Computed binding of a 66-residue minibinder to Magnesium-dependent phosphatase-1

An arginine on a surface helix gives this binding site its most distinctive feature: a positive charge beside a cluster of histidines, at the edge of an otherwise largely nonpolar patch. The site belongs to Magnesium-dependent phosphatase-1 from Archaea, and the chain shown may be one domain of the protein. All structures here are computer models, and the effects on binding are estimates drawn from them that no experiment has tested.

Target sequence: MACAVVLDLDDTLWTCDGGCVSFLTLPFTRVSEDTLRDARGRLLHLRPDARSLLDELRDRGVVVSIASFNLPHHALHALRALGLGDRFFRPQIATISKREMLRRLHLSLQRVGIGYQGMIFVDDDPKNVLLARALGITVLCLGRDIHSLADVRGYLM

Starting binder sequence: MEKQPLNEKMTNIFLKNTAIGFKDGKIDLEQVKEYLREFLSFYVDDDEMEEYFNKLYERFKKEVKK

Structure prediction before any mutation:
């Protein structure tokens, strides 16, 4: 085990009305396998390849985590409602910079032998991509470097 | 999860959305109290919880009256 995949949430793992899960109103209702509805009828959609990627990463022994600027209360409720609440190592969901989230996560990953060079960060926002690359992390910008979450598999070996 | 500093702007977003859910009848008062405690659990330690909960609950009540 020498690799960790760190995922952004909004516009990366899922899309949602309003652009950010923190703006949705709890509780969530799961209206299909990959779709939540909030208390006001707004929708959150898990991306099509998300589950298969997470399953493959688990099967390969790849550590999976999150770096997301969000209220952890809202994001964790959404993950649990999708049945994904236990899939992530020390998820970083906070109102701090992605650089600081990745630095904090790196401290935890070092304890299991994973340095920055073993980390892959997936994010749709080019501004976050630049900041993460400065740490020496492999960064995959969704929509530019890759075009679906399925493409992440090609970077694992 | 590690405790993080409270962000006042994001706390206001949380309170506004929780008040909407309550006023729309989607959550009851016991669920509101559960949400407030869970929200705070990311920011405050157990020995500070009751003080912060009471303050946040007063803010929630004000938000409902708007």
């Amino acid at each position: 085990m020498a690799c960790a995949v760190v995922l952004d949430l909004d516009d990366t793992l899922w899309t949602c009305d309003g652009g950010c899960v923190s703006f949705l109103t709890l509780p969530f209702t799961r209206v299909s396998e990959d779709t939540l509805r909030d208390a006001r009828g707004r929708l959150l959609h898990l991306r099509p390849d998300a589950r298969s990627l997470l399953d493959e990463l688990r099967d390969r022994g790849v550590v999976v985590s999150i770096a997301s600027f969000n209220l952890p209360h809202h994001a964790l409720h959404a993950l649990r409602a999708l049945g994904l609440g236990d899939r992530f190592f020390r998820p970083q969901i906070a109102t701090i910079s992605k650089r600081e989230m990745l630095r904090r996560l790196h401290l935890s990953l070092q304890r299991v032998g994973i340095g920055y060079q073993g980390m892959i960060f997936v994010d749709d926002d080019p501004k976050n991509v630049l900041l993460a690359r400065a740490l020496g992390i492999t960064v995959l910008c969704l929509g530019r470097d890759i075009h679906s979450l399925a493409d992440v598999r090609g970077y694992l070996m | 999860m590690e405790k993080q500093p409270l962000n006042e702007k994001m706390t206001n977003i949380f309170l506004k959305n929780t008040a909407i859910g309550f006023k729309d009848g989607k959550i009851d008062l016991e669920q509101v109290k559960e949400y407030l405690r869970e929200f705070l659990s990311f920011y405050v330690d157990d020995d500070e919880m009751e003080e912060y909960f009471n303050k946040l609950y007063e803010r929630f009540k004000k938000e409902v009256k708007k």

The arginine is target Arg80, and the histidines are target His73, His74 and His77. Nearby lie target Phe23, Phe69, Leu71 and Leu76, with a second arginine, Arg40, on a loop. In the starting model, helix 1 and helix 2 of the binder supplied most of the contacts, helped by the loops before and between them. Each variant below was compared with the baseline, meaning the best design up to that point.

The first variant carried E34S, a replacement on helix 2. Glu34 of the binder had no lasting contact with the target. The interface after E34S was predicted to be about as stable as before, and the baseline was kept. Ser34 made no lasting contact either, although binder Pro5 now touched target Ile96. A site facing away from the target would be expected to tolerate such a change.

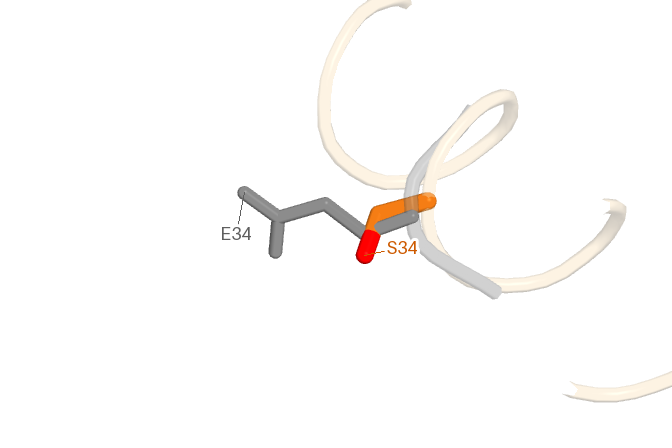
Close-up of E34S, with the old side chain in gray and the new one in orange; no target residue (blue) is close enough to be drawn. The close-ups each come from a single predicted structure, whose polar contacts are dashed; only those that persist from model to model count as bonds in the text.

The next variant combined Q4L, in the loop before helix 1, with F14N, on helix 1. Binder Gln4 hydrogen-bonded to the backbone of target Ile93 and Thr95 and lay against Ala94, while binder Phe14 rested on target His73 and His74. My guess from the models is that Q4L/F14N greatly weakens binding, so the baseline stood. No reliable placement was obtained, and new contacts cannot be described. Leucine cannot replace the side-chain hydrogen bonds of glutamine, and asparagine lacks an aromatic ring; either loss may have contributed.

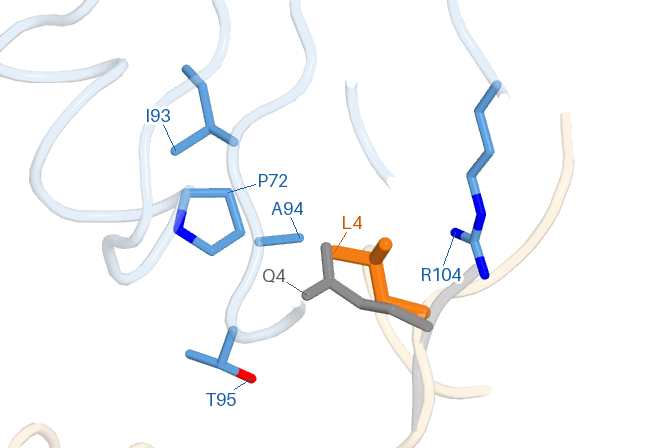
Close-up of Q4L, the variant laid onto the earlier design's pose, with target Pro72, Ile93, Ala94, Thr95 and Arg104.

D24W changed the far end of helix 1, where binder Asp24 formed a salt bridge with target Arg40. Predicted binding of the D24W variant was much weaker than that of the baseline, which was retained. The model gave no trustworthy position for Trp24. The likely reason is charge: tryptophan is neutral and cannot form a salt bridge with an arginine.

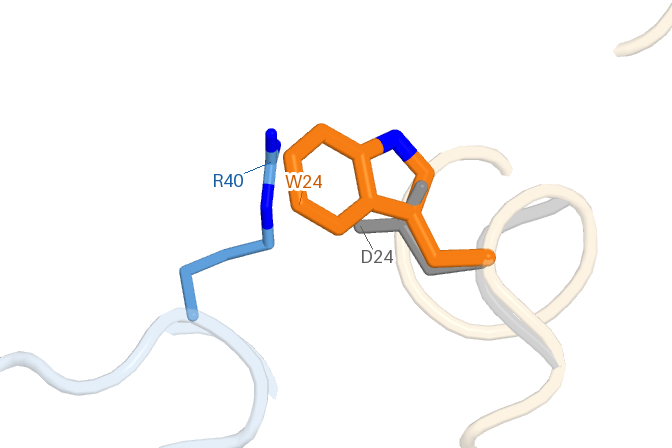
Close-up of D24W, the variant laid onto the earlier design's pose, with target Arg40.

K26Y fell in the loop between helices 1 and 2, where binder Lys26 lay against target Ala39. The predicted effect of K26Y on binding was strongly unfavorable, and the baseline did not change. Again the binder could not be placed dependably. The replacement exchanged a flexible, charged chain for a rigid ring, which may suit this spot poorly, but the contacts do not settle the matter.

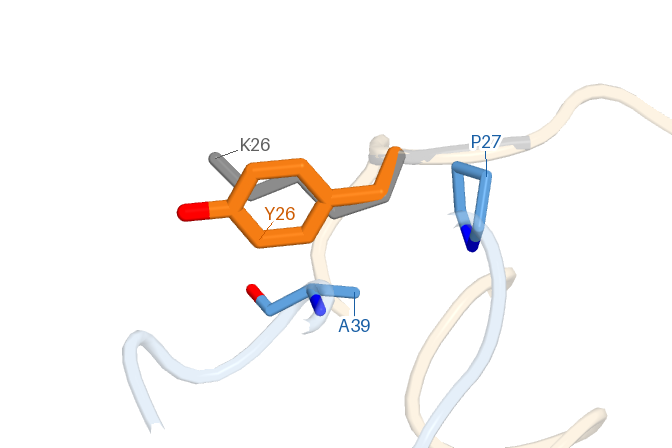
Close-up of K26Y, the variant laid onto the earlier design's pose, with target Pro27 and Ala39.

Another variant paired E2W, near the start of the chain, with Y35N, on helix 2. Binder Glu2 made only marginal contact with target Arg104, whereas binder Tyr35 covered target Leu26 and His73. With E2W/Y35N, predicted affinity for the target worsened, though less severely than in the three variants before it, and the baseline remained. Trp2 now lay against Arg104. Asn35 kept its contact with His73 and hydrogen-bonded to the backbone of Leu26. Elsewhere, binder Phe14 lost His73 and binder Ile27 lost target Pro27. The smaller, nonaromatic Asn35 may have covered the nonpolar surface less well, but the two replacements were not separated.

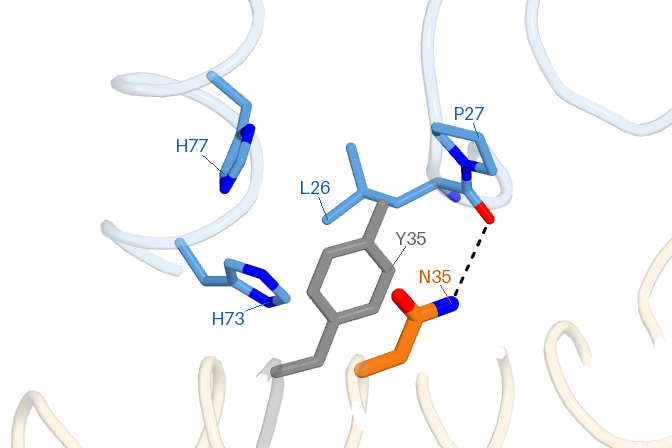
Close-up of Y35N, with target Leu26, Pro27, His73 and His77.

The following variant joined M10Y, on helix 1, to E34S, the helix 2 replacement already seen alone. Binder Met10 touched target Leu71 and Thr95; Glu34 touched nothing lastingly. The M10Y/E34S mutant should bind the target more avidly than the baseline, by the models' estimate, so Tyr10 and Ser34 were both carried forward. Tyr10 reached target Ser22, Phe23 and Phe69 as well as Leu71 and Thr95, and binder Phe39 gained contacts with Leu71 and His73. Because E34S alone had made little difference, the gain probably came mainly from Tyr10, whose large aromatic side chain suits a pocket lined by two phenylalanines.

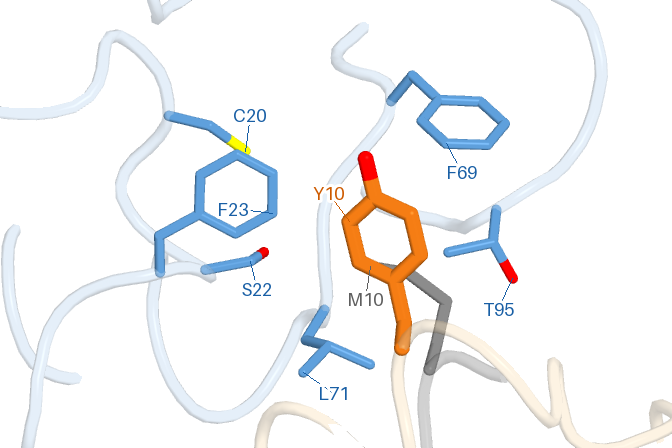
Close-up of M10Y, with target Cys20, Ser22, Phe23, Phe69, Leu71 and Thr95.

On this new baseline, K26F in the connecting loop was combined with Y35W on helix 2. Binder Lys26 still lay against target Ala39, and binder Tyr35 against target Leu26 and His73. The interface after K26F/Y35W was predicted to be far less stable, and the baseline was unchanged. No dependable contacts could be read from the model. Like K26Y, K26F put an aromatic ring where a charged chain had been, which may have hurt, although Y35W could share the blame.

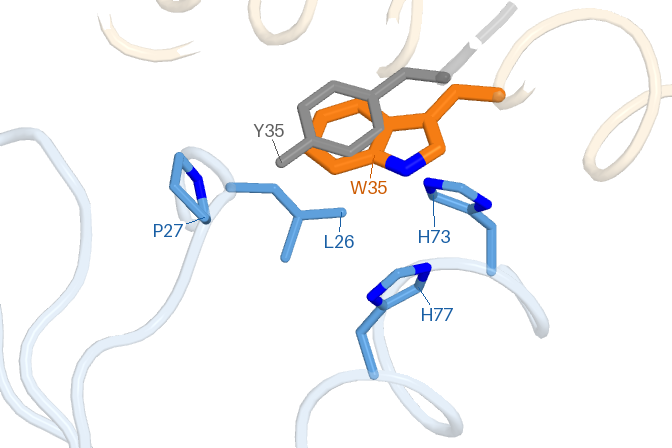
Close-up of Y35W, with target Leu26, Pro27, His73 and His77.

R59K lay on helix 3, where binder Arg59 had no lasting contact with the target. My guess from the models is that R59K strengthens binding, and Lys59 joined the baseline. Lys59 did not touch the target either; the one contact gained was between binder Tyr35 and target Pro27. Both side chains are positively charged, and the contacts do not explain the improvement.

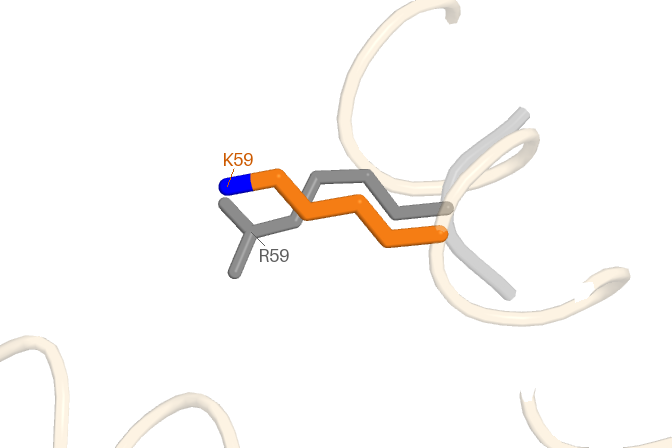
Close-up of R59K; no target residue is close enough to be drawn.

F14T on helix 1 was then tried with E38H on helix 2. In the baseline, binder Phe14 covered target Leu71, His73 and His74. Binder Glu38 touched His73 and His77, hydrogen-bonded to His77 and formed a salt bridge with Arg80. Predicted binding of the F14T/E38H variant was much weaker than that of the baseline, which was kept. The model offered no reliable placement. Threonine is smaller than phenylalanine and has no ring, while histidine lacks the firm negative charge of glutamate; the pair does not show which mattered more.

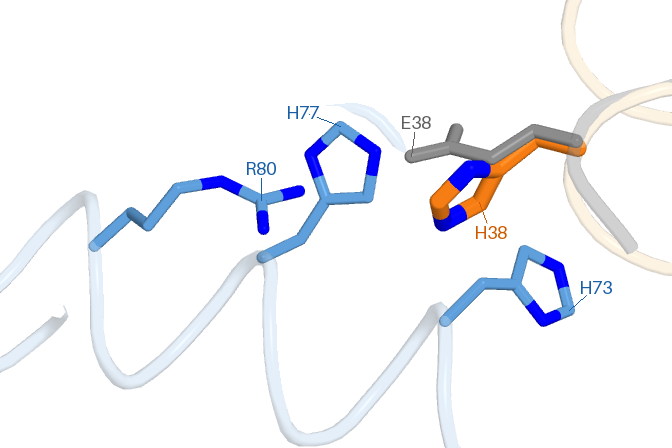
Close-up of E38H, the variant laid onto the earlier design's pose, with target His73, His77 and Arg80.

I27Y, in the loop leading to helix 2, was joined with F39T, on helix 2. Binder Ile27 only grazed target Leu26 and Pro27, but binder Phe39 sat against target Leu71 and His73. The predicted effect of I27Y/F39T on binding was strongly unfavorable, and the baseline stayed in place. New contacts could not be assigned. Losing the broad nonpolar surface of Phe39 is a plausible cause, though I27Y was never tested apart from it.

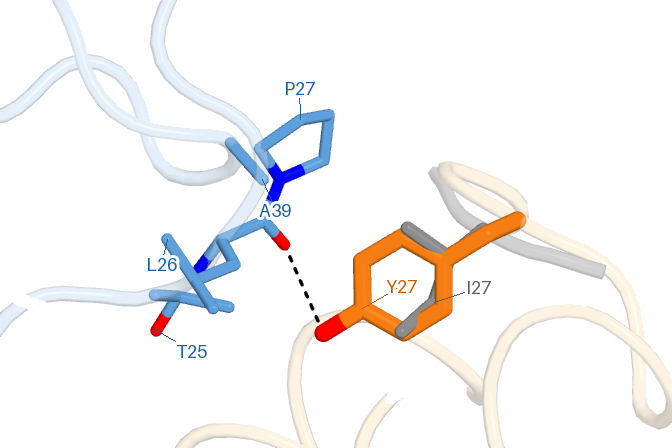
Close-up of I27Y, with target Thr25, Leu26, Pro27 and Ala39.

Y10F on helix 1 was paired with E38L on helix 2. Binder Tyr10 by now touched target Cys20, Ser22, Phe23, Phe69, Leu71 and Thr95, and binder Glu38 held His77 and Arg80 as described above. With Y10F/E38L, predicted affinity for the target worsened greatly, and the baseline was retained. The placement was too uncertain to give contacts. Leucine cannot form a salt bridge with Arg80, which may account for much of the loss; the part played by Y10F remained unclear.

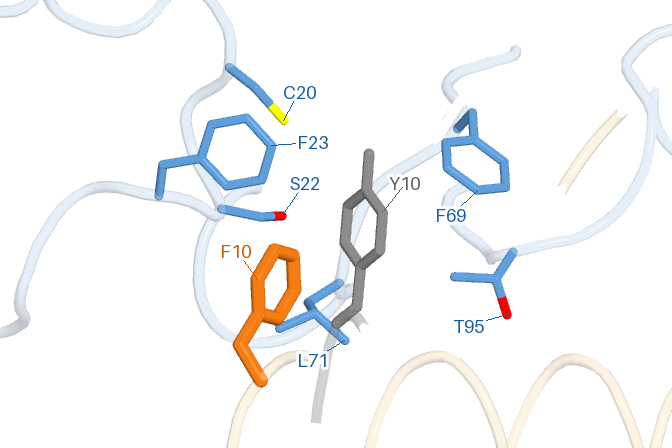
Close-up of Y10F, with target Cys20, Ser22, Phe23, Phe69, Leu71 and Thr95.

Y10M restored the original methionine on helix 1 while leaving Ser34 and Lys59 in place, so it tested Tyr10 and its six target contacts alone. The Y10M mutant should bind the target far less avidly than the baseline, according to the models, and Tyr10 was kept. Met10 touched only target Leu71 and Thr95. Binder Asn17 gained a hydrogen bond to target Thr25, and binder Asp24 regained its salt bridge with Arg40, but these did not make up the difference. The smaller, nonaromatic side chain probably filled the pocket less completely.

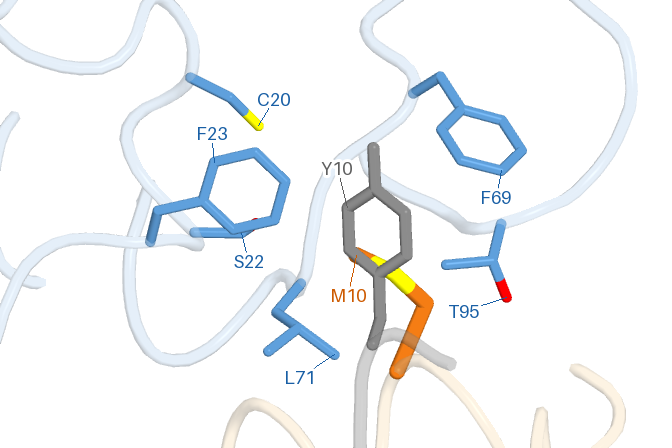
Close-up of Y10M, with target Cys20, Ser22, Phe23, Phe69, Leu71 and Thr95.

N17K on helix 1 was combined with F42D on helix 2. The side chain of binder Asn17 hydrogen-bonded to the backbone of target Phe23, and binder Phe42 lay against target Pro72, His73 and Leu76. The interface after N17K/F42D was predicted to be far less stable, leaving the baseline as it was. No contacts could be assigned with any assurance. Placing a charged aspartate against Pro72 and Leu76 would be expected to cost binding, but the effect of N17K was not isolated.

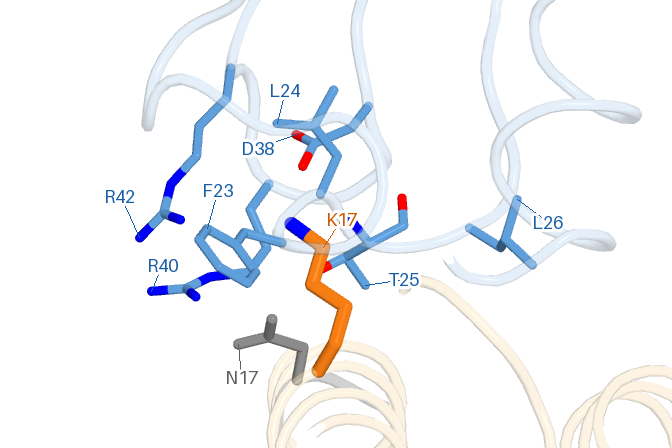
Close-up of N17K, the variant laid onto the earlier design's pose, with target Phe23, Leu24, Thr25, Leu26, Asp38, Arg40 and Arg42.

N17W changed the same helix 1 position by itself, again replacing the asparagine bonded to the backbone of Phe23. My guess from the models is that N17W greatly weakens binding, and the baseline was not replaced. Trp17 touched target Cys20, Ser22, Phe23, Phe69 and Leu71, all residues that Tyr10 had covered, and the binder adopted a different pose. The bulky ring system probably could not fit without displacing the rest of the binder.

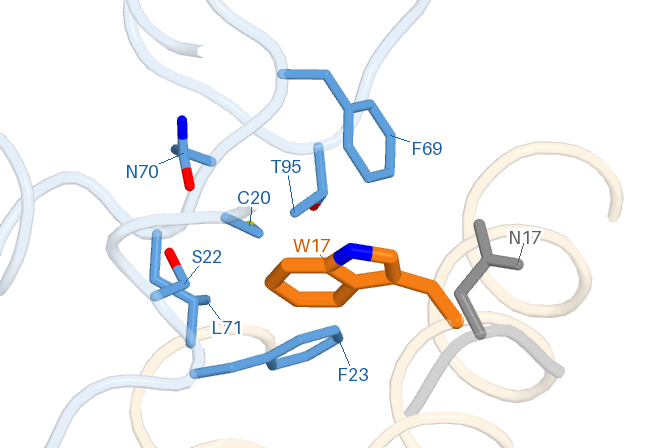
Close-up of N17W, the old binder laid onto the new pose, with target Cys20, Ser22, Phe23, Phe69, Asn70, Leu71 and Thr95.

E38H was next examined without a partner. Binder Glu38 still had its hydrogen bond to target His77 and its salt bridge with Arg80. Predicted binding of the E38H variant was much weaker than that of the baseline, and Glu38 stayed. The model gave no reliable new contacts. The simplest inference is that a histidine, largely neutral at ordinary pH, is a poor partner for an arginine flanked by other histidines.

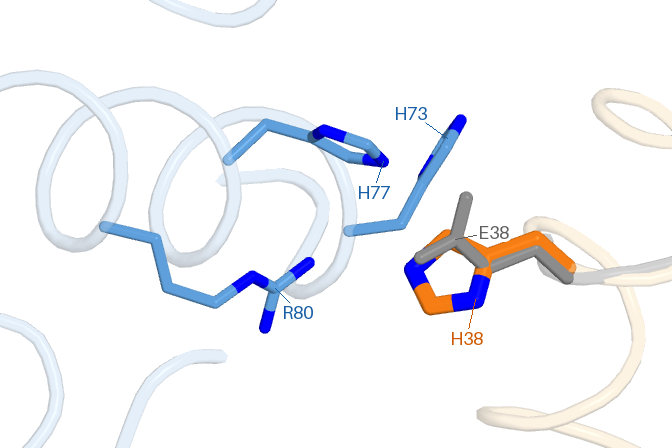
Close-up of E38H, the variant laid onto the earlier design's pose, with target His73, His77 and Arg80.

Y10F returned on helix 1, now with N17Q on the same helix. Tyr10 had its six target contacts, and Asn17 its hydrogen bond to the backbone of Phe23. The predicted effect of Y10F/N17Q on binding was strongly unfavorable, and the baseline held. Phe10 touched only target Phe69, Leu71 and Thr95. Gln17 kept the bond to the Phe23 backbone, added one to Thr25 and lay against Phe23 and Leu24. The reduced contact at position 10 may explain the loss, but the pair cannot say which replacement caused it.

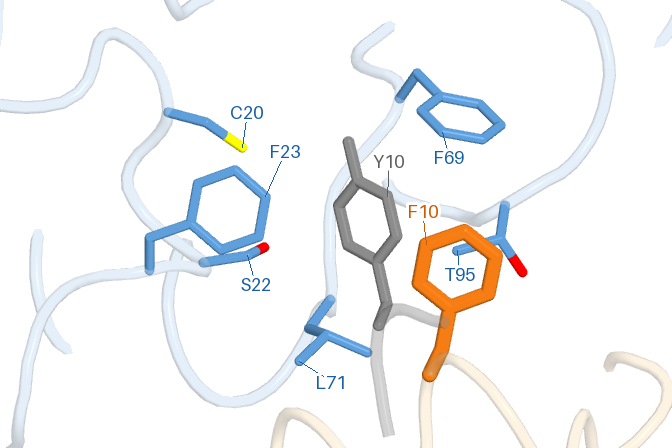
Close-up of Y10F, with target Cys20, Ser22, Phe23, Phe69, Leu71 and Thr95.

N17Q was also made alone, with Tyr10 intact and the same backbone hydrogen bond at stake. With N17Q, predicted affinity for the target worsened greatly, and Asn17 was kept. Gln17 again bonded to the Phe23 backbone and to Thr25, yet Tyr10 lost Ser22 and Phe23, and Tyr35 lost Pro27. The longer side chain probably gained its own contacts at the expense of its neighbors'.

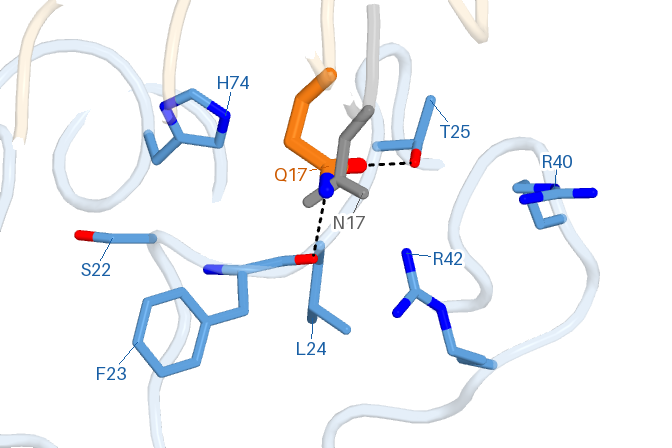
Close-up of N17Q, with target Ser22, Phe23, Leu24, Thr25, Arg40, Arg42 and His74.

The best design was therefore the baseline carrying M10Y, E34S and R59K, and its predicted binding was far better than that of the starting binder.

Final binder sequence: MEKQPLNEKYTNIFLKNTAIGFKDGKIDLEQVKSYLREFLSFYVDDDEMEEYFNKLYEKFKKEVKK

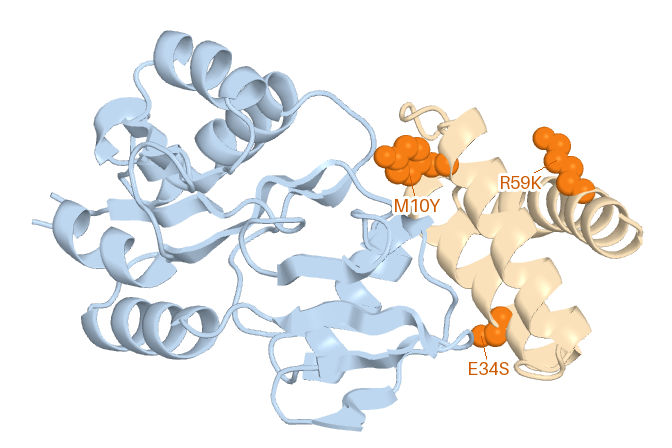
The whole final complex, with the target in pale blue, the binder in pale orange and the side chains that differ from the start as orange spheres.

Taken together, the predictions favor a binder that fills the pocket formed by target Cys20, Ser22, Phe23, Phe69, Leu71 and Thr95 with a large aromatic side chain at position 10. Tyrosine was clearly favored over methionine there, while phenylalanine was tried only alongside other replacements. Position 17 calls for a compact polar side chain that bonds to the Phe23 backbone: glutamine and tryptophan each did much worse alone, even though both made more contacts of their own. Position 38 needs a negative charge facing Arg80 and His77, and histidine was a poor substitute.

Other lessons are less certain. Aromatic residues at binder positions 14, 39 and 42 appear to suit the surface around Leu71, His73 and Leu76, but their replacements were always tested in pairs. The same doubt applies to Gln4 and Tyr35. Aromatic replacements of Lys26 are best avoided, as K26Y did badly alone. Tryptophan at position 24 is also disfavored, though the salt bridge from Asp24 to Arg40 was not a constant feature of the better models. Positions 34 and 59 lie away from the target and accepted change; the benefit of Lys59 remains unexplained.